Interviewer: The target is Group-specific protein, from Bacillales.

Target sequence: MLSSNKNGCDDNCPPRPLTENEQSLTFSNCVPVSGTSSTTGNIVFTADPEIDVTMIGSFESTNGVGFNALIVFNSRPSMNLNVPPVDSATFIFNDIREIALFSLVGGQEYTGIFKYKVSFTFEA

Starting minibinder: SALLELMSQLTLKEAKELTEEYRKKAGESPKVKKKFGLWAVIEQIIKAINLAQGLSENEKFKPPENISIEVSPELEKEFEEALKEYLQ

Co-folded model of the target and the binder:
Amino acid sequence: MLSSNKNGCDDNCPPRPLTENEQSLTFSNCVPVSGTSSTTGNIVFTADPEIDVTMIGSFESTNGVGFNALIVFNSRPSMNLNVPPVDSATFIFNDIREIALFSLVGGQEYTGIFKYKVSFTFEA
Amino acid sequence: SALLELMSQLTLKEAKELTEEYRKKAGESPKVKKKFGLWAVIEQIIKAINLAQGLSENEKFKPPENISIEVSPELEKEFEEALKEYLQ
Repeated sequence: MLSSNKNGCDDNCPPRPLTENEQSLTFSNCVPVSGTSSTTGNIVFTADPEIDVTMIGSFESTNGVGFNALIVFNSRPSMNLNVPPVDSATFIFNDIREIALFSLVGGQEYTGIFKYKVSFTFEA
Repeated sequence: SALLELMSQLTLKEAKELTEEYRKKAGESPKVKKKFGLWAVIEQIIKAINLAQGLSENEKFKPPENISIEVSPELEKEFEEALKEYLQ
């Protein structure tokens, strides 16, 4: 469970103001995901590094088998997010380059749902 | 939505090629830099949908029900015009 409620600046936080040359589009998606490899990433999201990306996302396991989500950023170290079989893993990140999924045990099939809302910000 | 219907008429390969064409020229003017931004976002949306539908870059997606796009009316018109210009 996220502890976002105590600061009052999470899902209800307004986005930063756009500069005079910036424009933004928000895209929402909900996709089933699955895989078996613990070494070959199942890429479920990629972004162009020249487009500013901010994502609110969640993973939920649907078959009771956990998995890992590797979140690769453009300008900082990657983060591993464990998706446990009983709870969803939820995140809010900017600067995302790629998200890939990995089975915890090679050959063991995970299934899940990836829900996200991503804002693309770009300059004219 | 009108944007998704228009985007569904392109392959990911076509969107990638246009994005790269504008990326190479983006330094020429603010108008070209804006075209790069529009097409880069179009490519990313098509790629996300292709990933969800298990499509190759040479296939066209079918407009899904589980996707929404939020964009100002002014920017939506710019995306529509860019897509229509290519598709004519």

Designer: Every structure and outcome here is a model's prediction, with no laboratory measurement behind it.

Interviewer: The first trial gives the binder Arg23Lys, Ser68Arg and Glu70Leu. What happens?

Designer: Computed binding goes down sharply. Arg23, on the binder's second helix, forms salt bridges with the target's Asp48 and Glu50, whereas lysine reaches only Glu50. On the binder's strand, positions 68 and 70 keep their backbone hydrogen bonds to the target's Ser28 and Thr26, but leucine cannot replace Glu70's salt bridge to target Lys117. Lost charge pairing may contribute, though the mutations can't be judged separately.

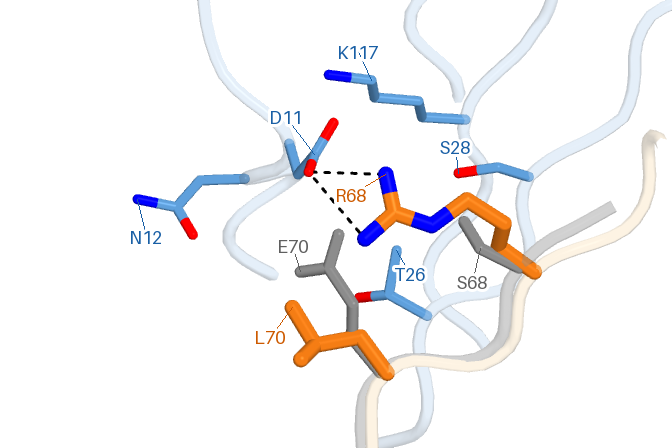
Ser68Arg and Glu70Leu near the target's Thr26, Ser28 and Lys117, with old side chains gray, new ones orange and target residues blue. In every panel, a dashed line is a polar contact in that particular model; only those that persist from model to model count as bonds in the text.

Interviewer: What about Ile67Phe, Ile69Leu and Glu70Tyr, all on that strand?

Designer: The modelled interface deteriorates badly, and the binder can no longer be placed reliably. In the parent, the best design so far, Ile67 rests against the target's Phe27 and Asn29, and Ile69 against Leu25. Isoleucine's branched shape suits strands, so replacing both might unsettle the pairing, but Glu70's charge goes too.

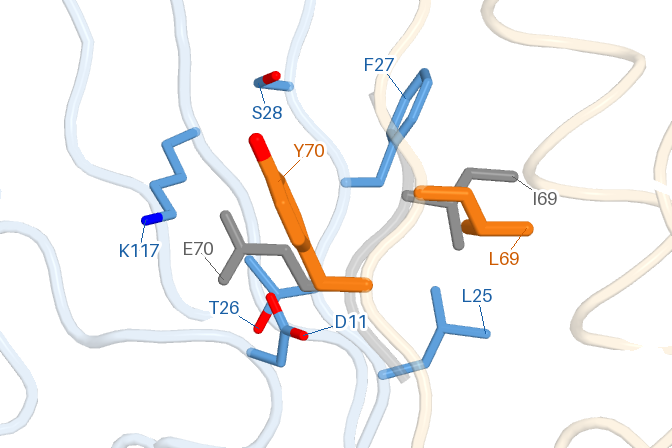
Glu70Tyr and Ile69Leu beside the target's Leu25, Thr26, Phe27 and Lys117.

Interviewer: And Lys34Ile, on the binder's third helix?

Designer: The modelled interaction gets weaker. Both side chains touch Ala124, the target's last residue, so the contacts don't explain it. A flexible, charged lysine may simply suit this edge better.

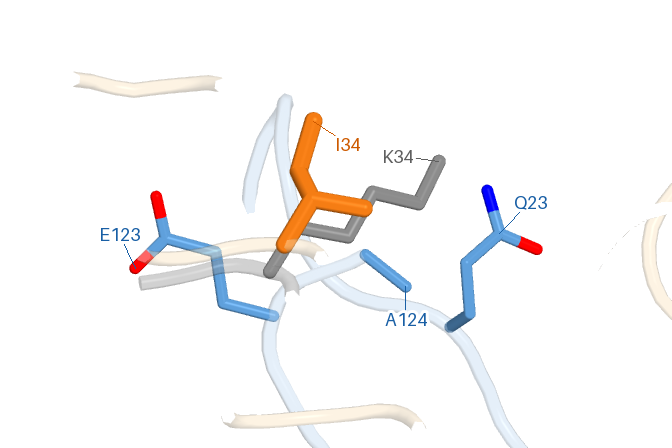
Lys34Ile near the target's Glu123 and Ala124.

Interviewer: What does Glu70Lys do alone?

Designer: Its predicted effect is strongly negative. The backbone bond to the target's Thr26 stays, but the salt bridge to Lys117 goes. Elsewhere, binder Arg23 loses target Asp48, which pairs with binder Lys47 instead. In this parent, the charge reversal seems to disturb the interface well beyond its own position.

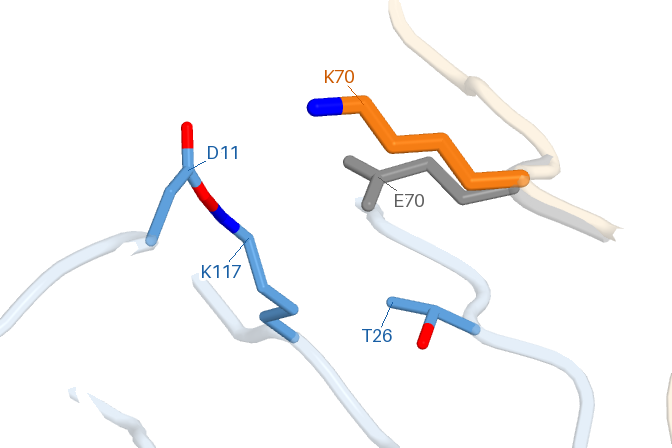
Glu70Lys with the target's Asp11, Thr26 and Lys117.

Interviewer: How does Ala48Arg fare, on the third helix?

Designer: The design is far less likely to bind, by the model, which finds no dependable arrangement for it. The binder's Ala48 lies against the target's Phe27. A spot that suits a methyl group probably has neither the room nor the polarity for arginine.

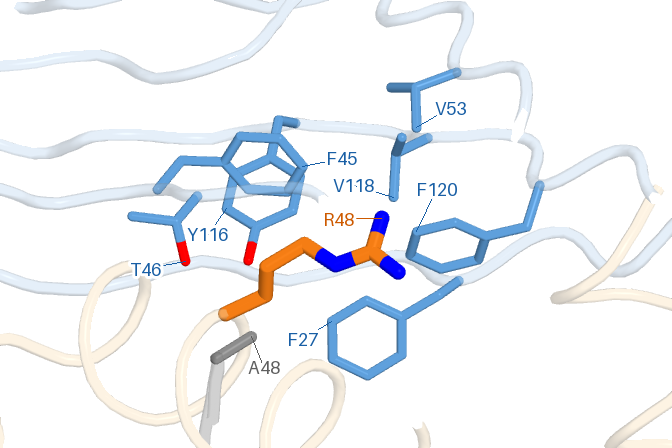
Ala48Arg, laid onto the parent's pose, near the target's Phe27, Phe45 and Phe120.

Interviewer: Next come Lys34Arg, Ile45Arg and Asn66Ala.

Designer: Computed binding goes down steeply, leaving the binder's position uncertain. In the parent, Lys34 touches the target's Ala124, Ile45 covers Leu25 and Phe27, and the loop residue Asn66 hydrogen-bonds to Asn29 and the Cys30 backbone. Burying a charge at 45 is a plausible cause, as is losing asparagine's polar group, but neither is isolated.

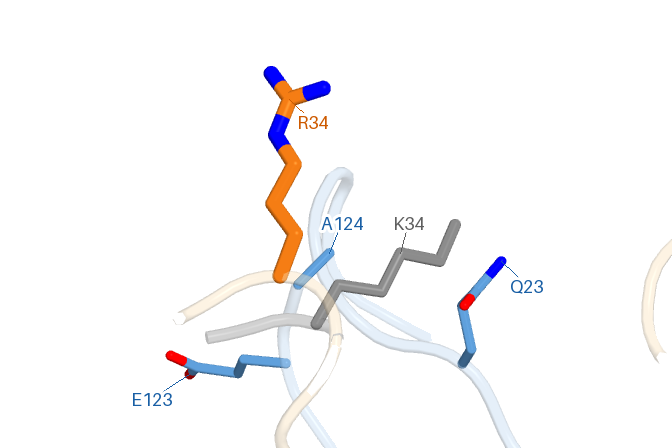
Lys34Arg, laid onto the parent's pose, near the target's Glu123 and Ala124.

Interviewer: And Ile45Tyr by itself?

Designer: The modelled interaction gets much weaker, with no trustworthy complex. Tyrosine is largely hydrophobic, but its rigid ring and hydroxyl presumably fit poorly where isoleucine nestles against the target's Leu25 and Phe27.

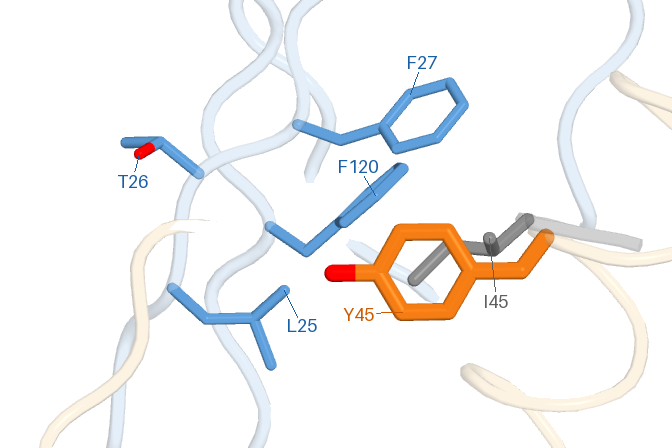
Ile45Tyr among the target's Leu25, Phe27 and Phe120.

Interviewer: What comes of Lys34Val, Gln44Tyr and Val71Tyr?

Designer: The predicted effect is heavily negative, and the binder has no settled placement. The parent's Gln44, on the third helix, lies against the target's Ala47, Asp48 and Phe120 and hydrogen-bonds to the Asp48 backbone. Val71, just past the binder's strand, touches target Leu25. Either tyrosine could crowd its site, and valine at 34 resembles the isoleucine that hurt earlier.

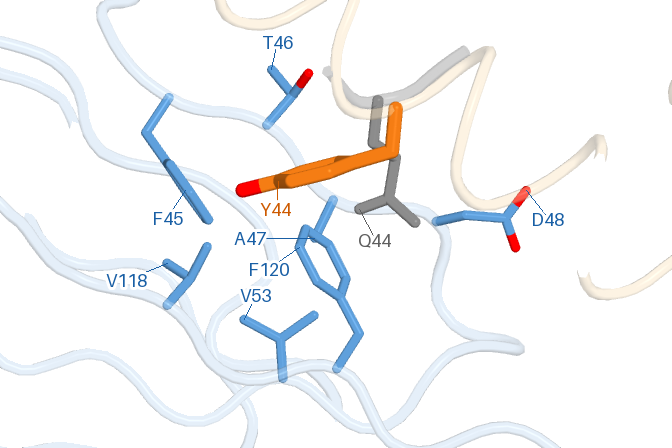
Gln44Tyr near the target's Ala47, Asp48 and Phe120.

Interviewer: What about Val71Ala?

Designer: Computed binding goes up, and this becomes the parent. Alanine still touches the target's Leu25. Meanwhile binder Ile45 loses contact with Leu25, and binder Glu70 loses its salt bridge to Lys117, so that bridge is evidently dispensable here. The contacts don't account for the gain, though a smaller side chain may let the strand settle more comfortably.

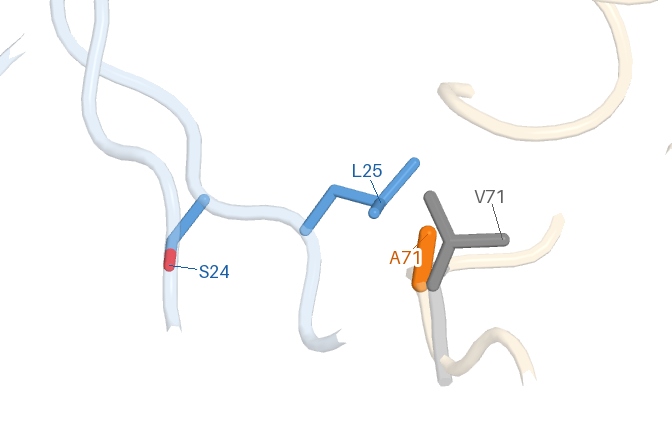
Val71Ala beside the target's Ser24 and Leu25.

Interviewer: On that parent, what do Arg23Glu, Ser68Thr and Ile69Tyr do?

Designer: The modelled interface deteriorates severely. Position 23 trades its salt bridges to the target's Asp48 and Glu50 for a negative charge close to Glu50. Thr68 keeps the backbone bond to target Ser28, while Tyr69 only grazes Leu25, Thr26 and Phe27, where isoleucine sat firmly on Leu25. Repulsion and looser packing could both matter.

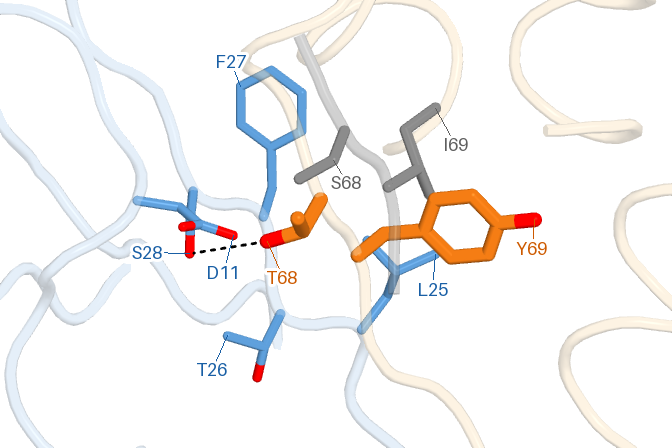
Ser68Thr and Ile69Tyr along the target's Leu25, Thr26, Phe27 and Ser28.

Interviewer: Then Lys47Asn, Pro64Ser and Ile67Gln?

Designer: The modelled interaction gets stronger, and all three are carried forward. Gln67 keeps isoleucine's contact with the target's Phe27 and adds a hydrogen bond to Asn29. Asn47, on the third helix, retains lysine's hydrogen bond to target Thr46 with less packing, and loop position 64 has no lasting target contact either way. Binder Ile49 now reaches Phe27, and Asn66's bond to Cys30 becomes backbone to backbone. Glutamine appears well suited to a mixed polar and aromatic site, but the credit belongs to the set.

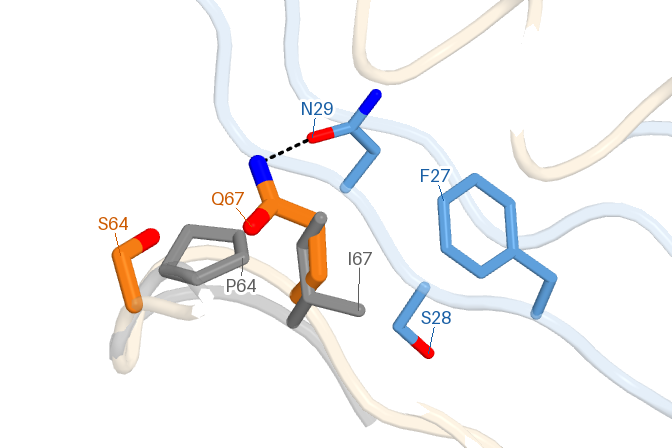
Ile67Gln and Pro64Ser with the target's Phe27, Ser28 and Asn29.

Interviewer: What happens with Leu75Gly, on the binder's fourth helix?

Designer: Computed binding is essentially unchanged, so the parent stays. Leucine lies against the target's Gln23 and Phe122, while glycine merely brushes Gln23. That packing seems to contribute little, perhaps because the binder's Leu38, Val41 and Phe79 also cover Phe122 in the parent.

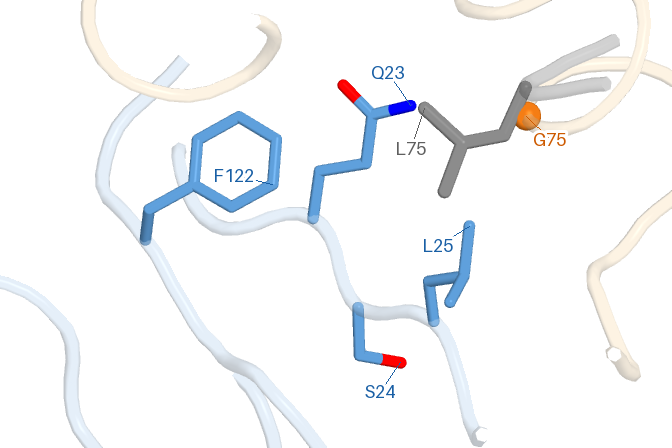
Leu75Gly near the target's Gln23 and Phe122.

Interviewer: And Glu70Arg?

Designer: The predicted effect is about neutral, and the mutation isn't kept. Both residues make the backbone bond to the target's Thr26. Lysine was very costly here earlier, but this parent has no salt bridge to Lys117 left to lose. Either the changed surroundings or the difference between arginine and lysine could explain the contrast.

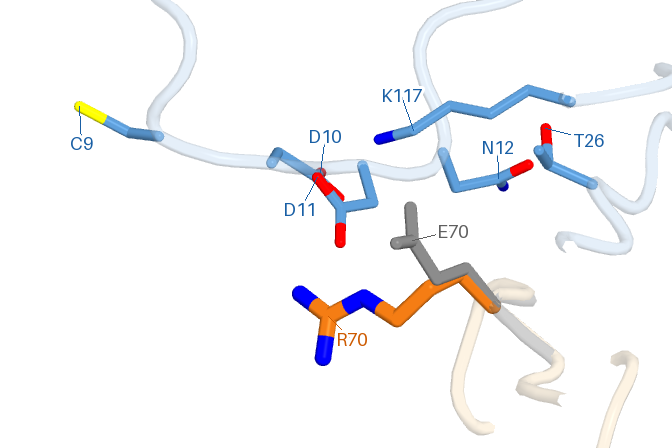
Glu70Arg near the target's Asp11, Thr26 and Lys117.

Interviewer: How do Phe36Trp, Ile45Ser and Ile69Val turn out?

Designer: By the model, the design is less likely to bind. Trp36, on the third helix, keeps the contact with the target's Glu50, and Val69 keeps Leu25. Ile45 sits against target Phe27 and Phe120 in this parent, and serine hardly reaches them. Binder Leu51 also loses target Val44. Thinner hydrophobic packing at 45 is a reasonable suspect, though it isn't tested alone.

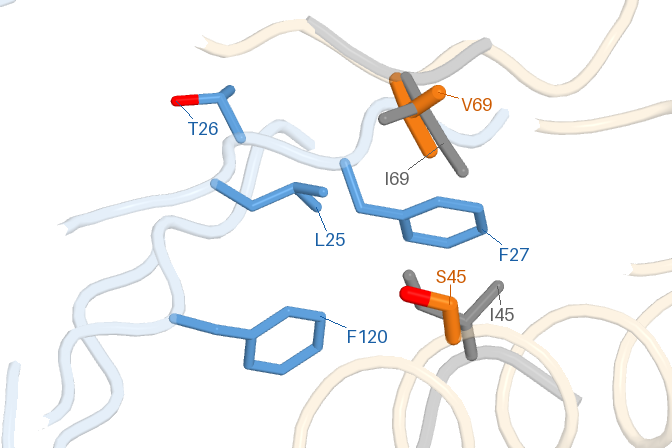
Ile45Ser and Ile69Val facing the target's Leu25, Phe27 and Phe120.

Interviewer: What about Arg23Asn, Lys34Gln and Asn66Gln?

Designer: Computed binding goes down a long way, and the model can't dock the binder with confidence. Neutral asparagine cannot make Arg23's salt bridges to the target's Asp48 and Glu50. The other mutations alter residues touching target Ala124 and Cys30. Every variant at 23 has fared badly, which suggests arginine matters, but always alongside other mutations.

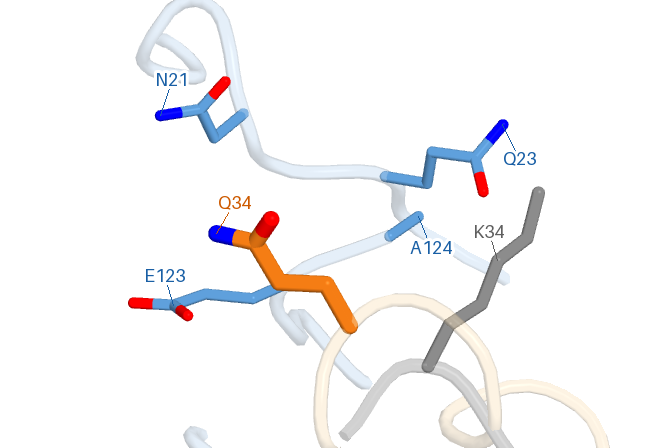
Lys34Gln, laid onto the parent's pose, near the target's Glu123 and Ala124.

Interviewer: And Leu4Lys, Gln44Met and Ser68Asp?

Designer: The modelled interface deteriorates greatly. Position 4, on the first helix, has no persistent target contact before or after. Met44 keeps glutamine's packing and adds the target's Ile51, but cannot donate the hydrogen bond to the Asp48 backbone. Asp68 still pairs with target Ser28. Farther off, binder Lys33 loses its salt bridge to Glu123, and Phe79 leaves Phe122. The lost polar bonds may outweigh the added packing, though no single mutation can be blamed.

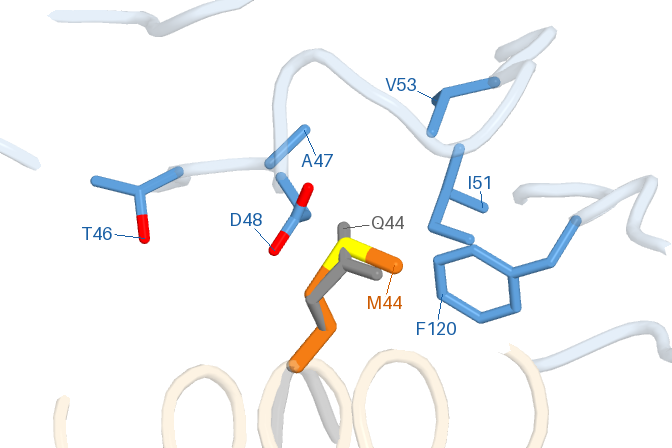
Gln44Met among the target's Ala47, Asp48, Ile51 and Phe120.

Interviewer: Which design comes out best overall?

Designer: The one carrying Lys47Asn, Pro64Ser, Ile67Gln and Val71Ala. Its computed binding is far stronger than the starting design's, and its interface is predicted with confidence.

Final sequence: SALLELMSQLTLKEAKELTEEYRKKAGESPKVKKKFGLWAVIEQIINAINLAQGLSENEKFKPSENQSIEASPELEKEFEEALKEYLQ

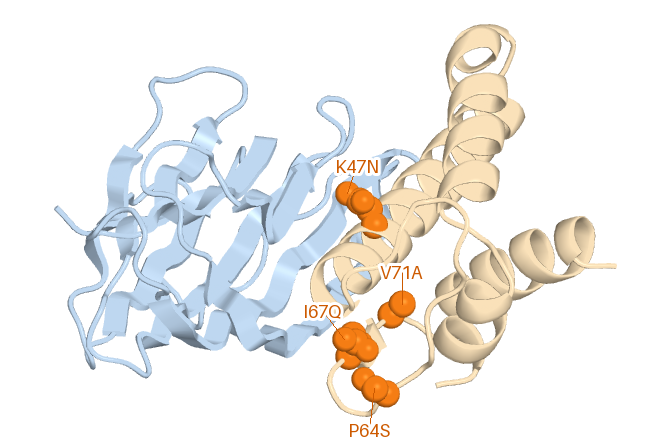
The final complex, with the target pale blue, the binder pale orange and side chains that differ from the start as orange spheres.

Interviewer: So what does this target want from a binder?

Designer: The predictions favor a helix laid over the hydrophobic surface formed by the target's Leu25, Phe27, Phe120 and Phe122. The binder supplies aliphatic side chains at 38, 41, 45 and 49, and a small alanine at 48. Tyrosine at 45 and arginine at 48 are each very damaging alone.

Beside that helix, they favor backbone pairing from binder positions 66, 68 and 70 to the target's Cys30, Ser28 and Thr26. Ile69 and a small residue at 71 meet Leu25, while Gln67, gained as part of a set, serves both Phe27 and Asn29. Position 70's tolerance may depend on its surroundings, and Leu75 is expendable.

Around the edges, the best model has Arg23 facing the target's Asp48 and Glu50, Lys33 facing Glu123, and Gln44 and Asn47 hydrogen-bonding to the Asp48 backbone and Thr46. Support for these is less direct, since none is changed alone. Overall, the predictions favor keeping those polar partners and Lys34, and avoiding acid at 23 and bulky or charged side chains where the helix meets Phe27.